The target is a protein from Sandaracinus amylolyticus that contains a co-chaperone DjlA N-terminal domain, and the sequence here may cover just one domain. The site is a mostly helical surface with adjoining loops, and the binder is an antibody Fv.

Target sequence: MDFTQLNPQERLALAALVRTMLRLDRSYSSEESERLHAIAEELGDPEAFWEAIERAAQSVTNERELEAVTRGVTRPESRELMLDVLESVAAAEVESSAELKMLADLRALWNMPAPA

Starting Fv: VH: QVQLVQSGAEVKKPGSSVKVSCKASGGIFSSYAYGWVRQAPGQGLEWVGSVLVKYDSPNYARKFQGRVTITADKSSNIAYMELTSLRFEDTAVYYCARSEVDEDVGPGFYDIKYLDVWGQGTTVTVSS VL: QSALTQPPSASGSPGQSVTISCTGTYNKGRVFGKQSWYQQHAGKVPKLMIFEVSKRPSGVPDRFSGSKSGNTASLTVSGLQAEDEADYYCSSWDILENQLVFGGGTKLTVL

Folding the sequences together gives this model.
């Protein structure tokens, strides 16, 4: 599954979650930038990914809105793709406890098992 | 109505530090971010950083991370920028500017929309 | 080099229209918010001319207009007047890096 198969609501949710994770680190490293560019290419439509990031910055601006778009992601294959993307972003540097908590909370919300 | 008045010109040696002040009058000081924009002679505008007053939340341009500290004093309505380890290329006019913001997910995170009120500028000259 | 690219200069005769471009609103993982435009006369402080792509502050003449199409924002000055001669800067928030970026500036000359 790739980004072009996500619906508009799922694209918005992924973009909002990526933005949130990047801010938890309090700095945007060159490693995170390089990983995010690679992810955008691997997802098959980099321009659509960057458009979703811009849209998320305008429309998902508080915790309540973030929870709402996250709960709206119901397809298991979409949830798996988004967790893979977020884990890839987190792994670009030493993962912080805040990033690990975000991933754990997301897995709990989506009723998904912790990774092996 | 809203006015930003900055401290006077500074002449500094390489390796030293400078602290520029920006006093806001009019408006509600704690409702805004206050940013710093510099302009080297004959060059364009360059954002240095800002502080969102109500959360005491700074943002710094990557170029200045580690050398700049931006603060605000709610009791006096003064914002400050301190730049350390000065170099010749830090010679510039330093403007403070009031920033309209959109607050974002998480306390103290914000996006700057635009800079609506500017101070008169403070010339900082770094020479030996 | 700025992530927002402007032409270094532009010119027009009195009464004509000039458009200044600002390109790179999402370039190599730089995703920008809505653009603003600043005018700076020689030796003076910058002045906000356009915010949120196309809005004018009170006191800015309606001959100044802003727009955006794809990766490019534009400032158009119509009915060009001698006092419009100045440097013009676009600016936008870099959403990923959490910093404000200015374009390199455009020197507008009125012929």
């Amino acid at each position: 599954m790739d980004f072009t198969q996500l619906n508009p609501q799922e694209r918005l949710a992924l973009a909002a979650l990526v933005r949130t994770m990047l801010r938890l680190d309090r700095s945007y490293s060159s490693e995170e930038s390089e990983r995010l560019h690679a992810i955008a290419e691997e997802l098959g439509d980099p321009e659509a990914f960057w458009e979703a990031i811009e849209r998320a910055a305008q429309s998902v601006t508080n915790e309540r809105e973030l929870e709402a778009v996250t709960r709206g992601v119901t397809r298991p294959e979409s949830r798996e793709l988004m967790l893979d993307v977020l884990e890839s972003v987190a792994a670009a540097e030493v993962e912080s406890s805040a990033e690990l908590k975000m991933l754990a909370d997301l897995r709990a919300l989506w009723n998904m098992p912790a990774p092996a | 109505q809203v006015q930003l008045v900055q401290s006077g010109a500074e002449v500094k040696k390489p390796g030293s530090s400078v602290k520029v002040s920006c006093k806001a009058s009019g408006g509600i000081f704690s409702s805004y971010a206050y940013g710093w924009v510099r302009q080297a002679p004959g060059q364009g505008l360059e954002w240095v950083g800002s502080v969102l007053v109500k959360y005491d939340s700074p943002n710094y341009a990557r170029k200045f991370q580690g050398r700049v500290t931006i603060t605000a004093d709610k009791s006096s309505n003064i914002a400050y920028m301190e730049l350390t380890s000065l170099r010749f290329e830090d010679t510039a006019v330093y403007y403070c500017a009031r920033s309209e913001v959109d607050e974002d997910v998480g306390p103290g995170f914000y996006d700057i929309k635009y800079l609506d009120v500017w101070g008169q500028g403070t010339t900082v000259t770094v020479s030996s | 080099q700025s992530a927002l690219t402007q032409p270094p200069s532009a010119s027009g005769s009195p009464g004509q229209s000039v458009t200044i471009s600002c390109t790179g609103t999402y370039n190599k993982g730089r995703v920008f918010g809505k653009q603003s435009w600043y005018q700076q006369h020689a030796g003076k402080v910058p002045k906000l001319m356009i915010f949120e792509v196309s809005k004018r502050p009170s006191g800015v003449p309606d001959r100044f207009s802003g727009s955006k199409s794809g990766n490019t924002a534009s400032l158009t000055v119509s009915g060009l007047q001698a006092e419009d001669e100045a440097d013009y800067y676009c600016s936008s928030w870099d959403i990923l890096e959490n910093q404000l970026v200015f374009g390199g500036g455009t020197k507008l000359t009125v012929l």

Structures and effects alike are computed, each effect resting on a model's assessment of the predicted interface, and nothing is measured. Numbering is sequential along each chain, with no antibody scheme applied. Binder residues are marked heavy or light, and unmarked residues belong to the target.

At the start, CDR-H3 lies against R19, R23, R26 and the stretch from T61 to E63. CDR-L1 and CDR-L3 cover a patch that includes Y28, L36, H37, W50, I53 and E54. Each mutant is built on and compared with the reference, the best design so far, which is initially the starting Fv.

Heavy F109V with light G29A/L96W is expected to weaken binding greatly. In the reference, heavy F109 rests on R23 and R26, the light G29 backbone hydrogen-bonds to H37, and light L96 sits among Y28, L36 and W50. The model cannot place the mutant reliably, so its contacts are unknown. Tryptophan may be too large for the leucine's space, but any of the changes could be responsible.

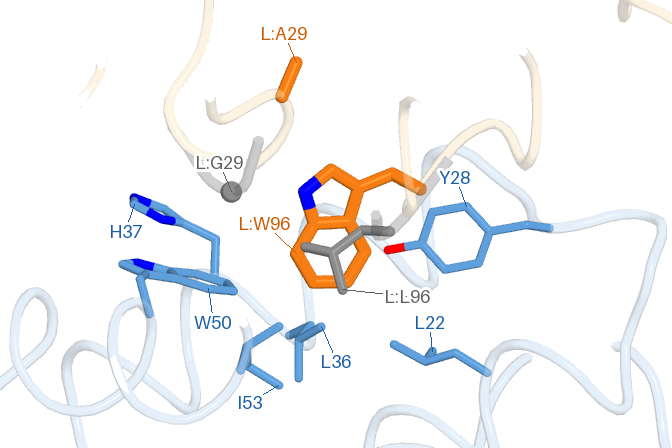
Light L96W and G29A near target Y28, L36, H37 and W50, with old side chains gray, new ones orange and target residues blue. The close-ups each come from a single predicted structure, whose polar contacts are dashed; the description keeps to bonds found in a majority of the models.

The predicted verdict on heavy V105K with light Y26D/G29K is sharply reduced binding. Heavy V105 normally lies along T61 to E63 and makes backbone hydrogen bonds to R23 and T61, while light Y26 leans on W50. No dependable pose emerges. Putting charges at these two hydrophobic contacts is a plausible cost, as is a long side chain at light 29.

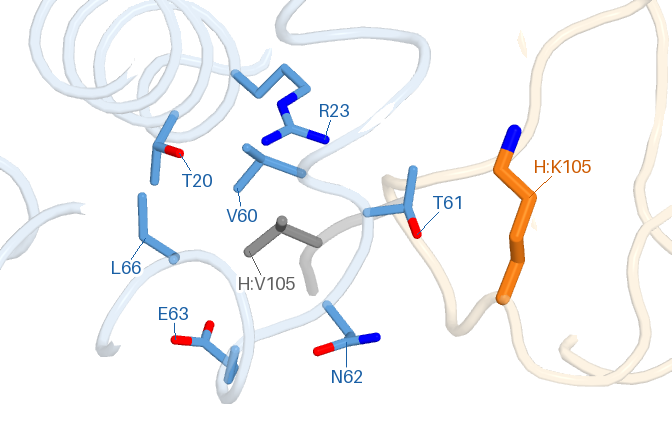
Heavy V105K, laid onto the reference pose, beside target R23 and V60 to E63.

Modelled binding under light Y26W/L96Y is severely impaired. Both original residues touch W50, and both replacements are larger. The mutant's placement is uncertain, so crowding around W50 is only an inference.

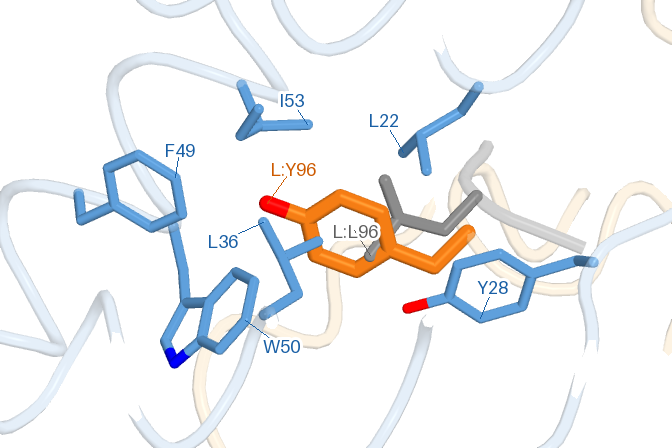
Light L96Y, laid onto the reference pose, among target Y28, L36 and W50.

Light F32W/I95S/E97R is expected to weaken binding substantially. Light F32 only grazes E54, light I95 contacts R19, E54 and A57, and light E97 lies against Y28. Serine gives up most of the isoleucine's nonpolar surface, and arginine adds positive charge at a site already rich in it. With no trustworthy complex, these possible costs cannot be separated.

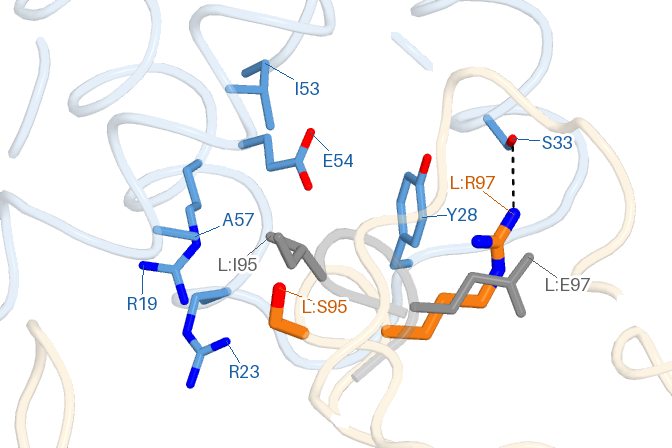
Light I95S and E97R with target R19, Y28, E54 and A57.

For heavy D104P with light V31F/L96F, the computed verdict is much reduced binding. Proline cannot form the salt bridges that heavy D104 makes with R19 and R23. Light V31, which nestles against W50, I53 and E54, becomes a bulky ring, as does light L96. The model again settles on no clear pose.

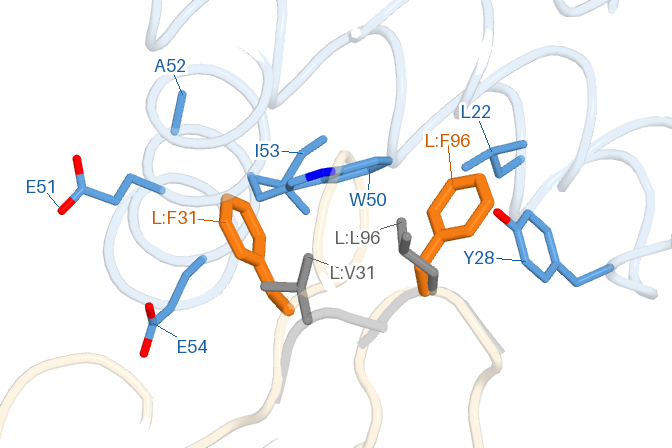
Light L96F and V31F, laid onto the reference pose, near target Y28, W50, I53 and E54.

Predicted binding under light G29L/V31E/L96M is badly impaired. The binding geometry is unresolved, but glutamate at light 31 would bring a negative charge next to E54 and the hydrophobic W50 and I53. Methionine also loses the branched shape of light L96, and leucine adds bulk beside H37. The starting Fv remains the reference.

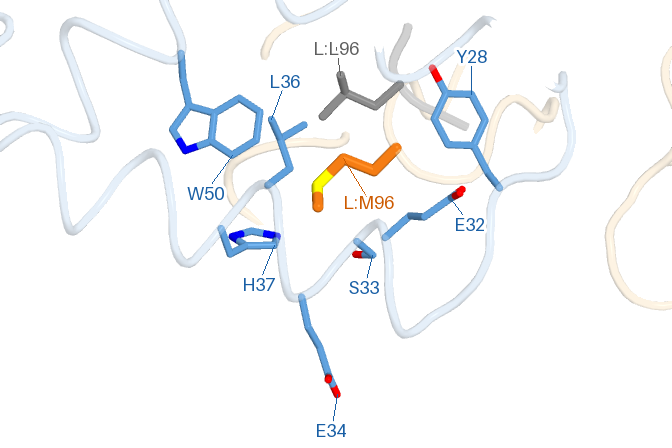
Light L96M near target Y28, L36 and W50.

Heavy G106M/G108L is expected to improve binding greatly. Of these CDR-H3 glycines, the first only brushes E63 and the second has no persistent contact. Heavy M106 now lies on N62 and E63 and pairs its backbone with that of T61. Heavy L108 covers R23 and L24, with a backbone hydrogen bond to R23.

Nearby, heavy F109 gains a backbone hydrogen bond to R19, while heavy D104 loses both salt bridges and rests against N62. Added packing and a less flexible loop probably outweigh the lost ion pairs. Both changes carry forward as the new reference.

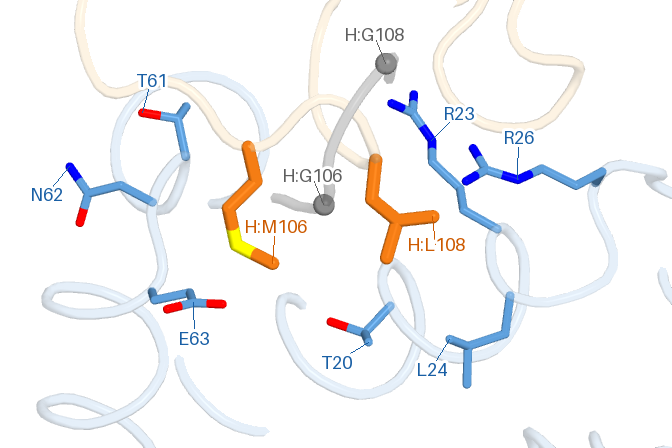
Heavy G106M and G108L against target R23, L24 and T61 to E63.

The modelled verdict on heavy L108I with light N98S is reduced binding. Isoleucine keeps the backbone bond to R23 but touches T20 in place of L24, and heavy F109 loses its bond to R19. Light N98 hydrogen-bonds to R23, which the shorter serine hardly reaches. Either the earlier branch point of isoleucine or the lost amide could account for the drop.

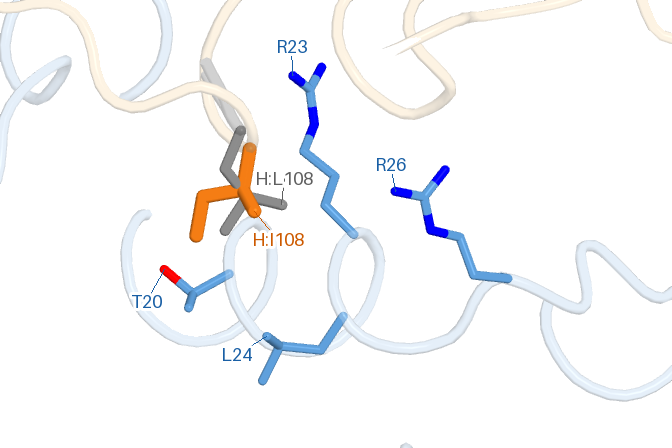
Heavy L108I with target T20, R23 and L24.

Computed binding under heavy V105Y/M106N with light G29H is impaired. Tyrosine contacts T61 just as valine does. Heavy N106 loses the backbone pairing with T61 and the packing on N62, keeping only a faint touch on E63. Light H29 bonds to S33 instead of H37. Heavy F109 moves from R19 and T20 to N62 and E63, which apparently does not compensate.

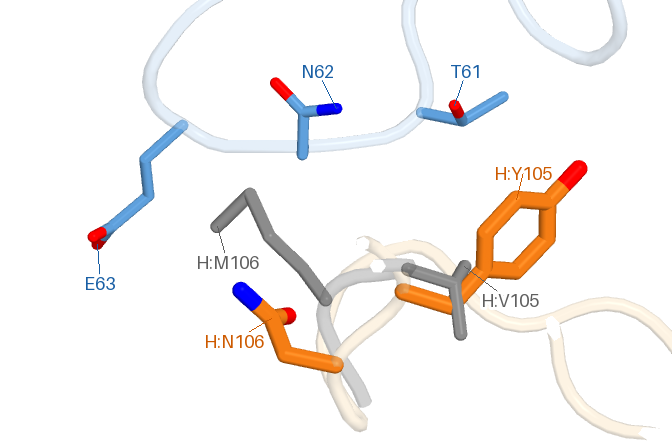
Heavy M106N and V105Y along target T61, N62 and E63.

Heavy L108F/D111E with light K28R is expected to weaken binding. The phenylalanine reaches T20, R23, R26 and Y28 but leaves L24. Heavy D111 bridges both R19 and R23 in the reference, whereas the longer glutamate holds only R19. Light R28 loses the lysine's backbone bond to H37, and light L96 comes off Y28. Wider reach at one position seems not to repay the losses around it.

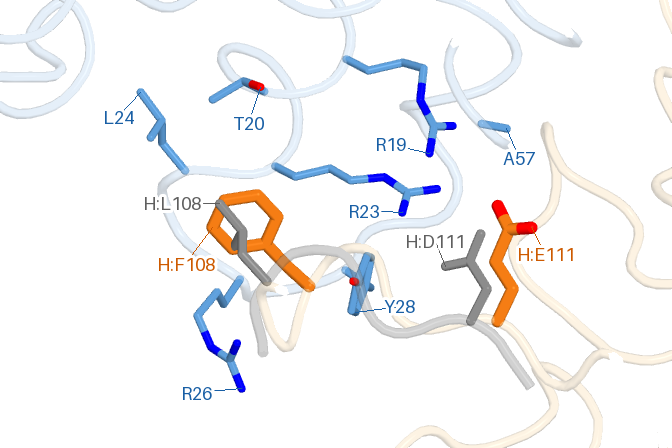
Heavy L108F and D111E with target R19, T20, R23, R26 and Y28.

The predicted verdict on heavy L108G with light E97Y is strongly reduced binding. Tyrosine lies on Y28 as glutamate does, but glycine gives up the hold on R23 and L24, and the pose shifts. Heavy M106 loses its T61 bond and N62 packing, while heavy D104 returns to its original salt bridges. This suggests that heavy L108 helps seat the whole loop, although the tyrosine may contribute to the loss.

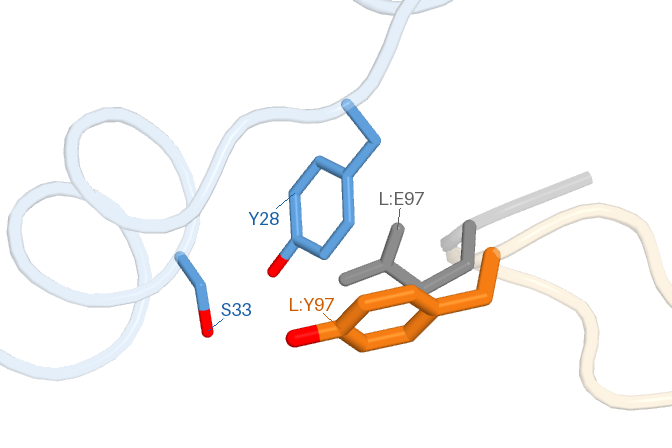
Light E97Y beside target Y28 and S33.

Modelled binding under heavy M106S with light G29N/E97A is improved. Serine keeps the T61 backbone pairing and N62 contact, and adds a hydrogen bond to E63, whose carboxylate suits a hydroxyl. Light N29 lies against S33 and H37 and hydrogen-bonds to both, where glycine offers only a backbone bond to H37. Light A97 still touches Y28, so that contact needs no charge.

Heavy F109 shifts from packing on R19 and T20 toward V60 and N62, and the heavy D104 backbone bonds to N62. The added polar contacts are a likely source of the gain, though no single change can be credited. This mutant becomes the reference.

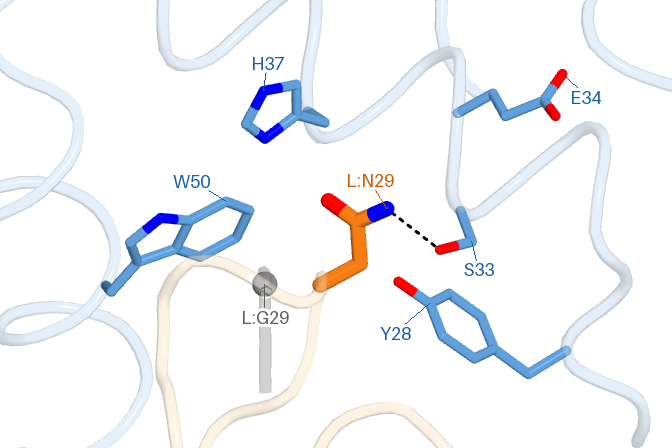
Light G29N with target S33 and H37.

Heavy F109T/D111W with light N98K is expected to weaken binding drastically. Heavy F109 now spans V60 to E63 and L66, a surface threonine is too small to cover. Tryptophan removes the charge that pairs with R19 and R23, and lysine puts a like charge where light N98 bonds to R23. No reliable complex is predicted, so these remain chemical inferences.

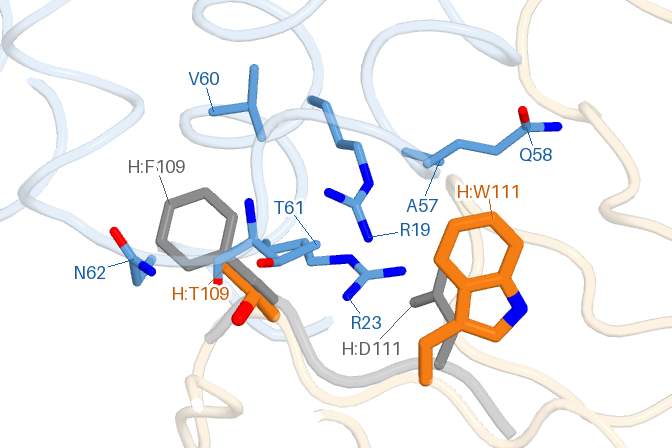
Heavy F109T and D111W, laid onto the reference pose, near target R19, R23 and V60 to N62.

For heavy P58A/L108E, the computed verdict is reduced binding. In CDR-H2, alanine gains a backbone hydrogen bond to R26, which proline only skims. Heavy E108 keeps its backbone bond to R23 but loses the packing on R23 and L24, and forms no salt bridge. Heavy S106 also loses its N62 contact and E63 bond. Position 108 appears to need nonpolar surface, even beside an arginine.

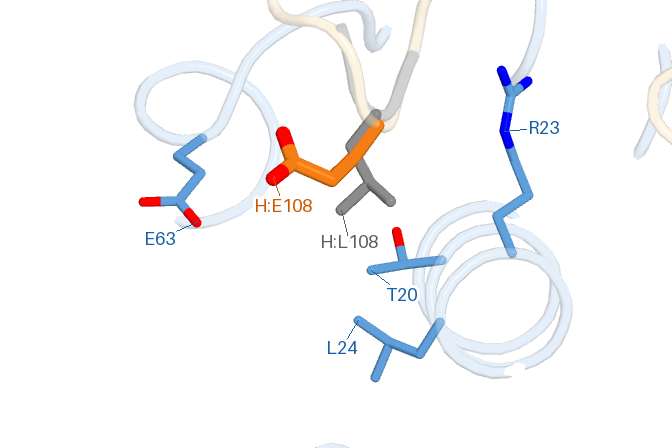
Heavy L108E with target T20, R23, L24 and E63.

Predicted binding under heavy S106L/Y110A is impaired. Leucine preserves the T61 pairing and lies on N62 and E63, but has no hydroxyl to offer E63. Heavy A110 loses the tyrosine's backbone bond to R23, so the side chain may help position that backbone. The bonds from heavy D104 to N62 and heavy F109 to R19 also disappear.

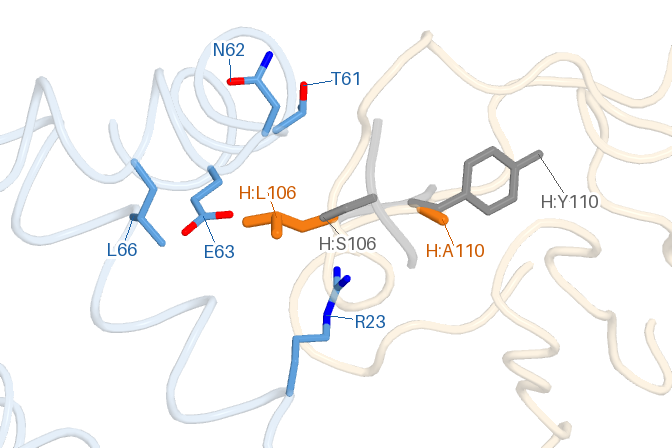
Heavy S106L and Y110A with target R23 and T61 to E63.

Heavy S106P/F109H is expected to weaken binding severely. Proline, with neither a backbone NH nor a hydroxyl, loses the bonds to T61 and E63. The smaller, more polar histidine makes only glancing contacts where phenylalanine is well seated. Heavy D104 and V105 also let go of N62 and T61, suggesting that this whole stretch of CDR-H3 loosens.

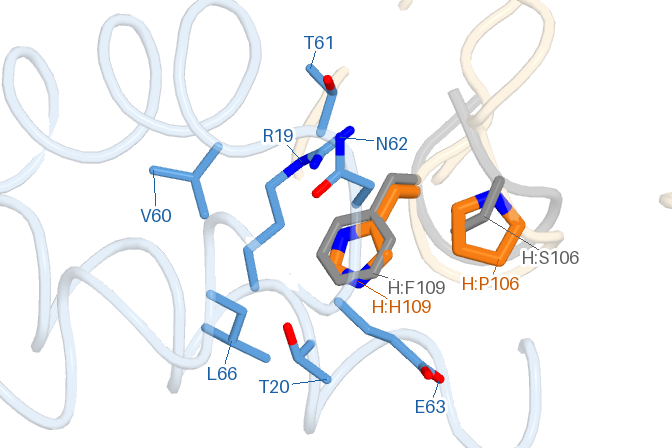
Heavy F109H and S106P near target R19 and V60 to E63.

The best design overall carries heavy G106S/G108L with light G29N/E97A. It is predicted to bind far better than the start, and its interface is modelled with confidence.

Final Fv: VH: QVQLVQSGAEVKKPGSSVKVSCKASGGIFSSYAYGWVRQAPGQGLEWVGSVLVKYDSPNYARKFQGRVTITADKSSNIAYMELTSLRFEDTAVYYCARSEVDEDVSPLFYDIKYLDVWGQGTTVTVSS VL: QSALTQPPSASGSPGQSVTISCTGTYNKNRVFGKQSWYQQHAGKVPKLMIFEVSKRPSGVPDRFSGSKSGNTASLTVSGLQAEDEADYYCSSWDILANQLVFGGGTKLTVL

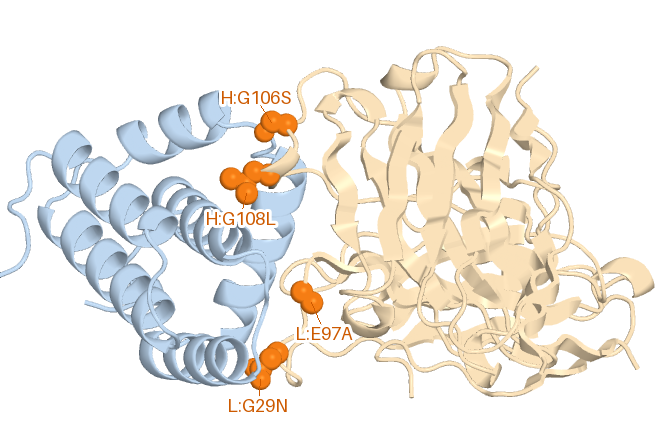
The whole final complex, with the target pale blue, the binder pale orange and side chains that differ from the start as orange spheres.

The predictions favor a CDR-H3 that holds both R23 and the stretch from V60 to E63. Leucine suits heavy 108, as the only residue tried there that packs on L24. Heavy 106 does best as serine, pairing its backbone with T61 and its hydroxyl with E63. Heavy F109 supplies a broad hydrophobic ring, heavy D111 a short acid for R19 and R23, and heavy Y110 and light N98 further hydrogen bonds to R23.

On the light chain, the predictions favor asparagine at 29 for S33 and H37, and compact aliphatic side chains at 31, 95 and 96 for the surface from Y28 and W50 to A57. Alanine is enough at light 97, and light K68 keeps its salt bridge to E54.

They disfavor bulky rings at light 31 and 96, charges at hydrophobic contacts, positive charge near R23, proline at heavy 106, glycine at heavy 108 and smaller residues at heavy 109. Every change is tested in combination, so these preferences are inferred from the mutants taken together.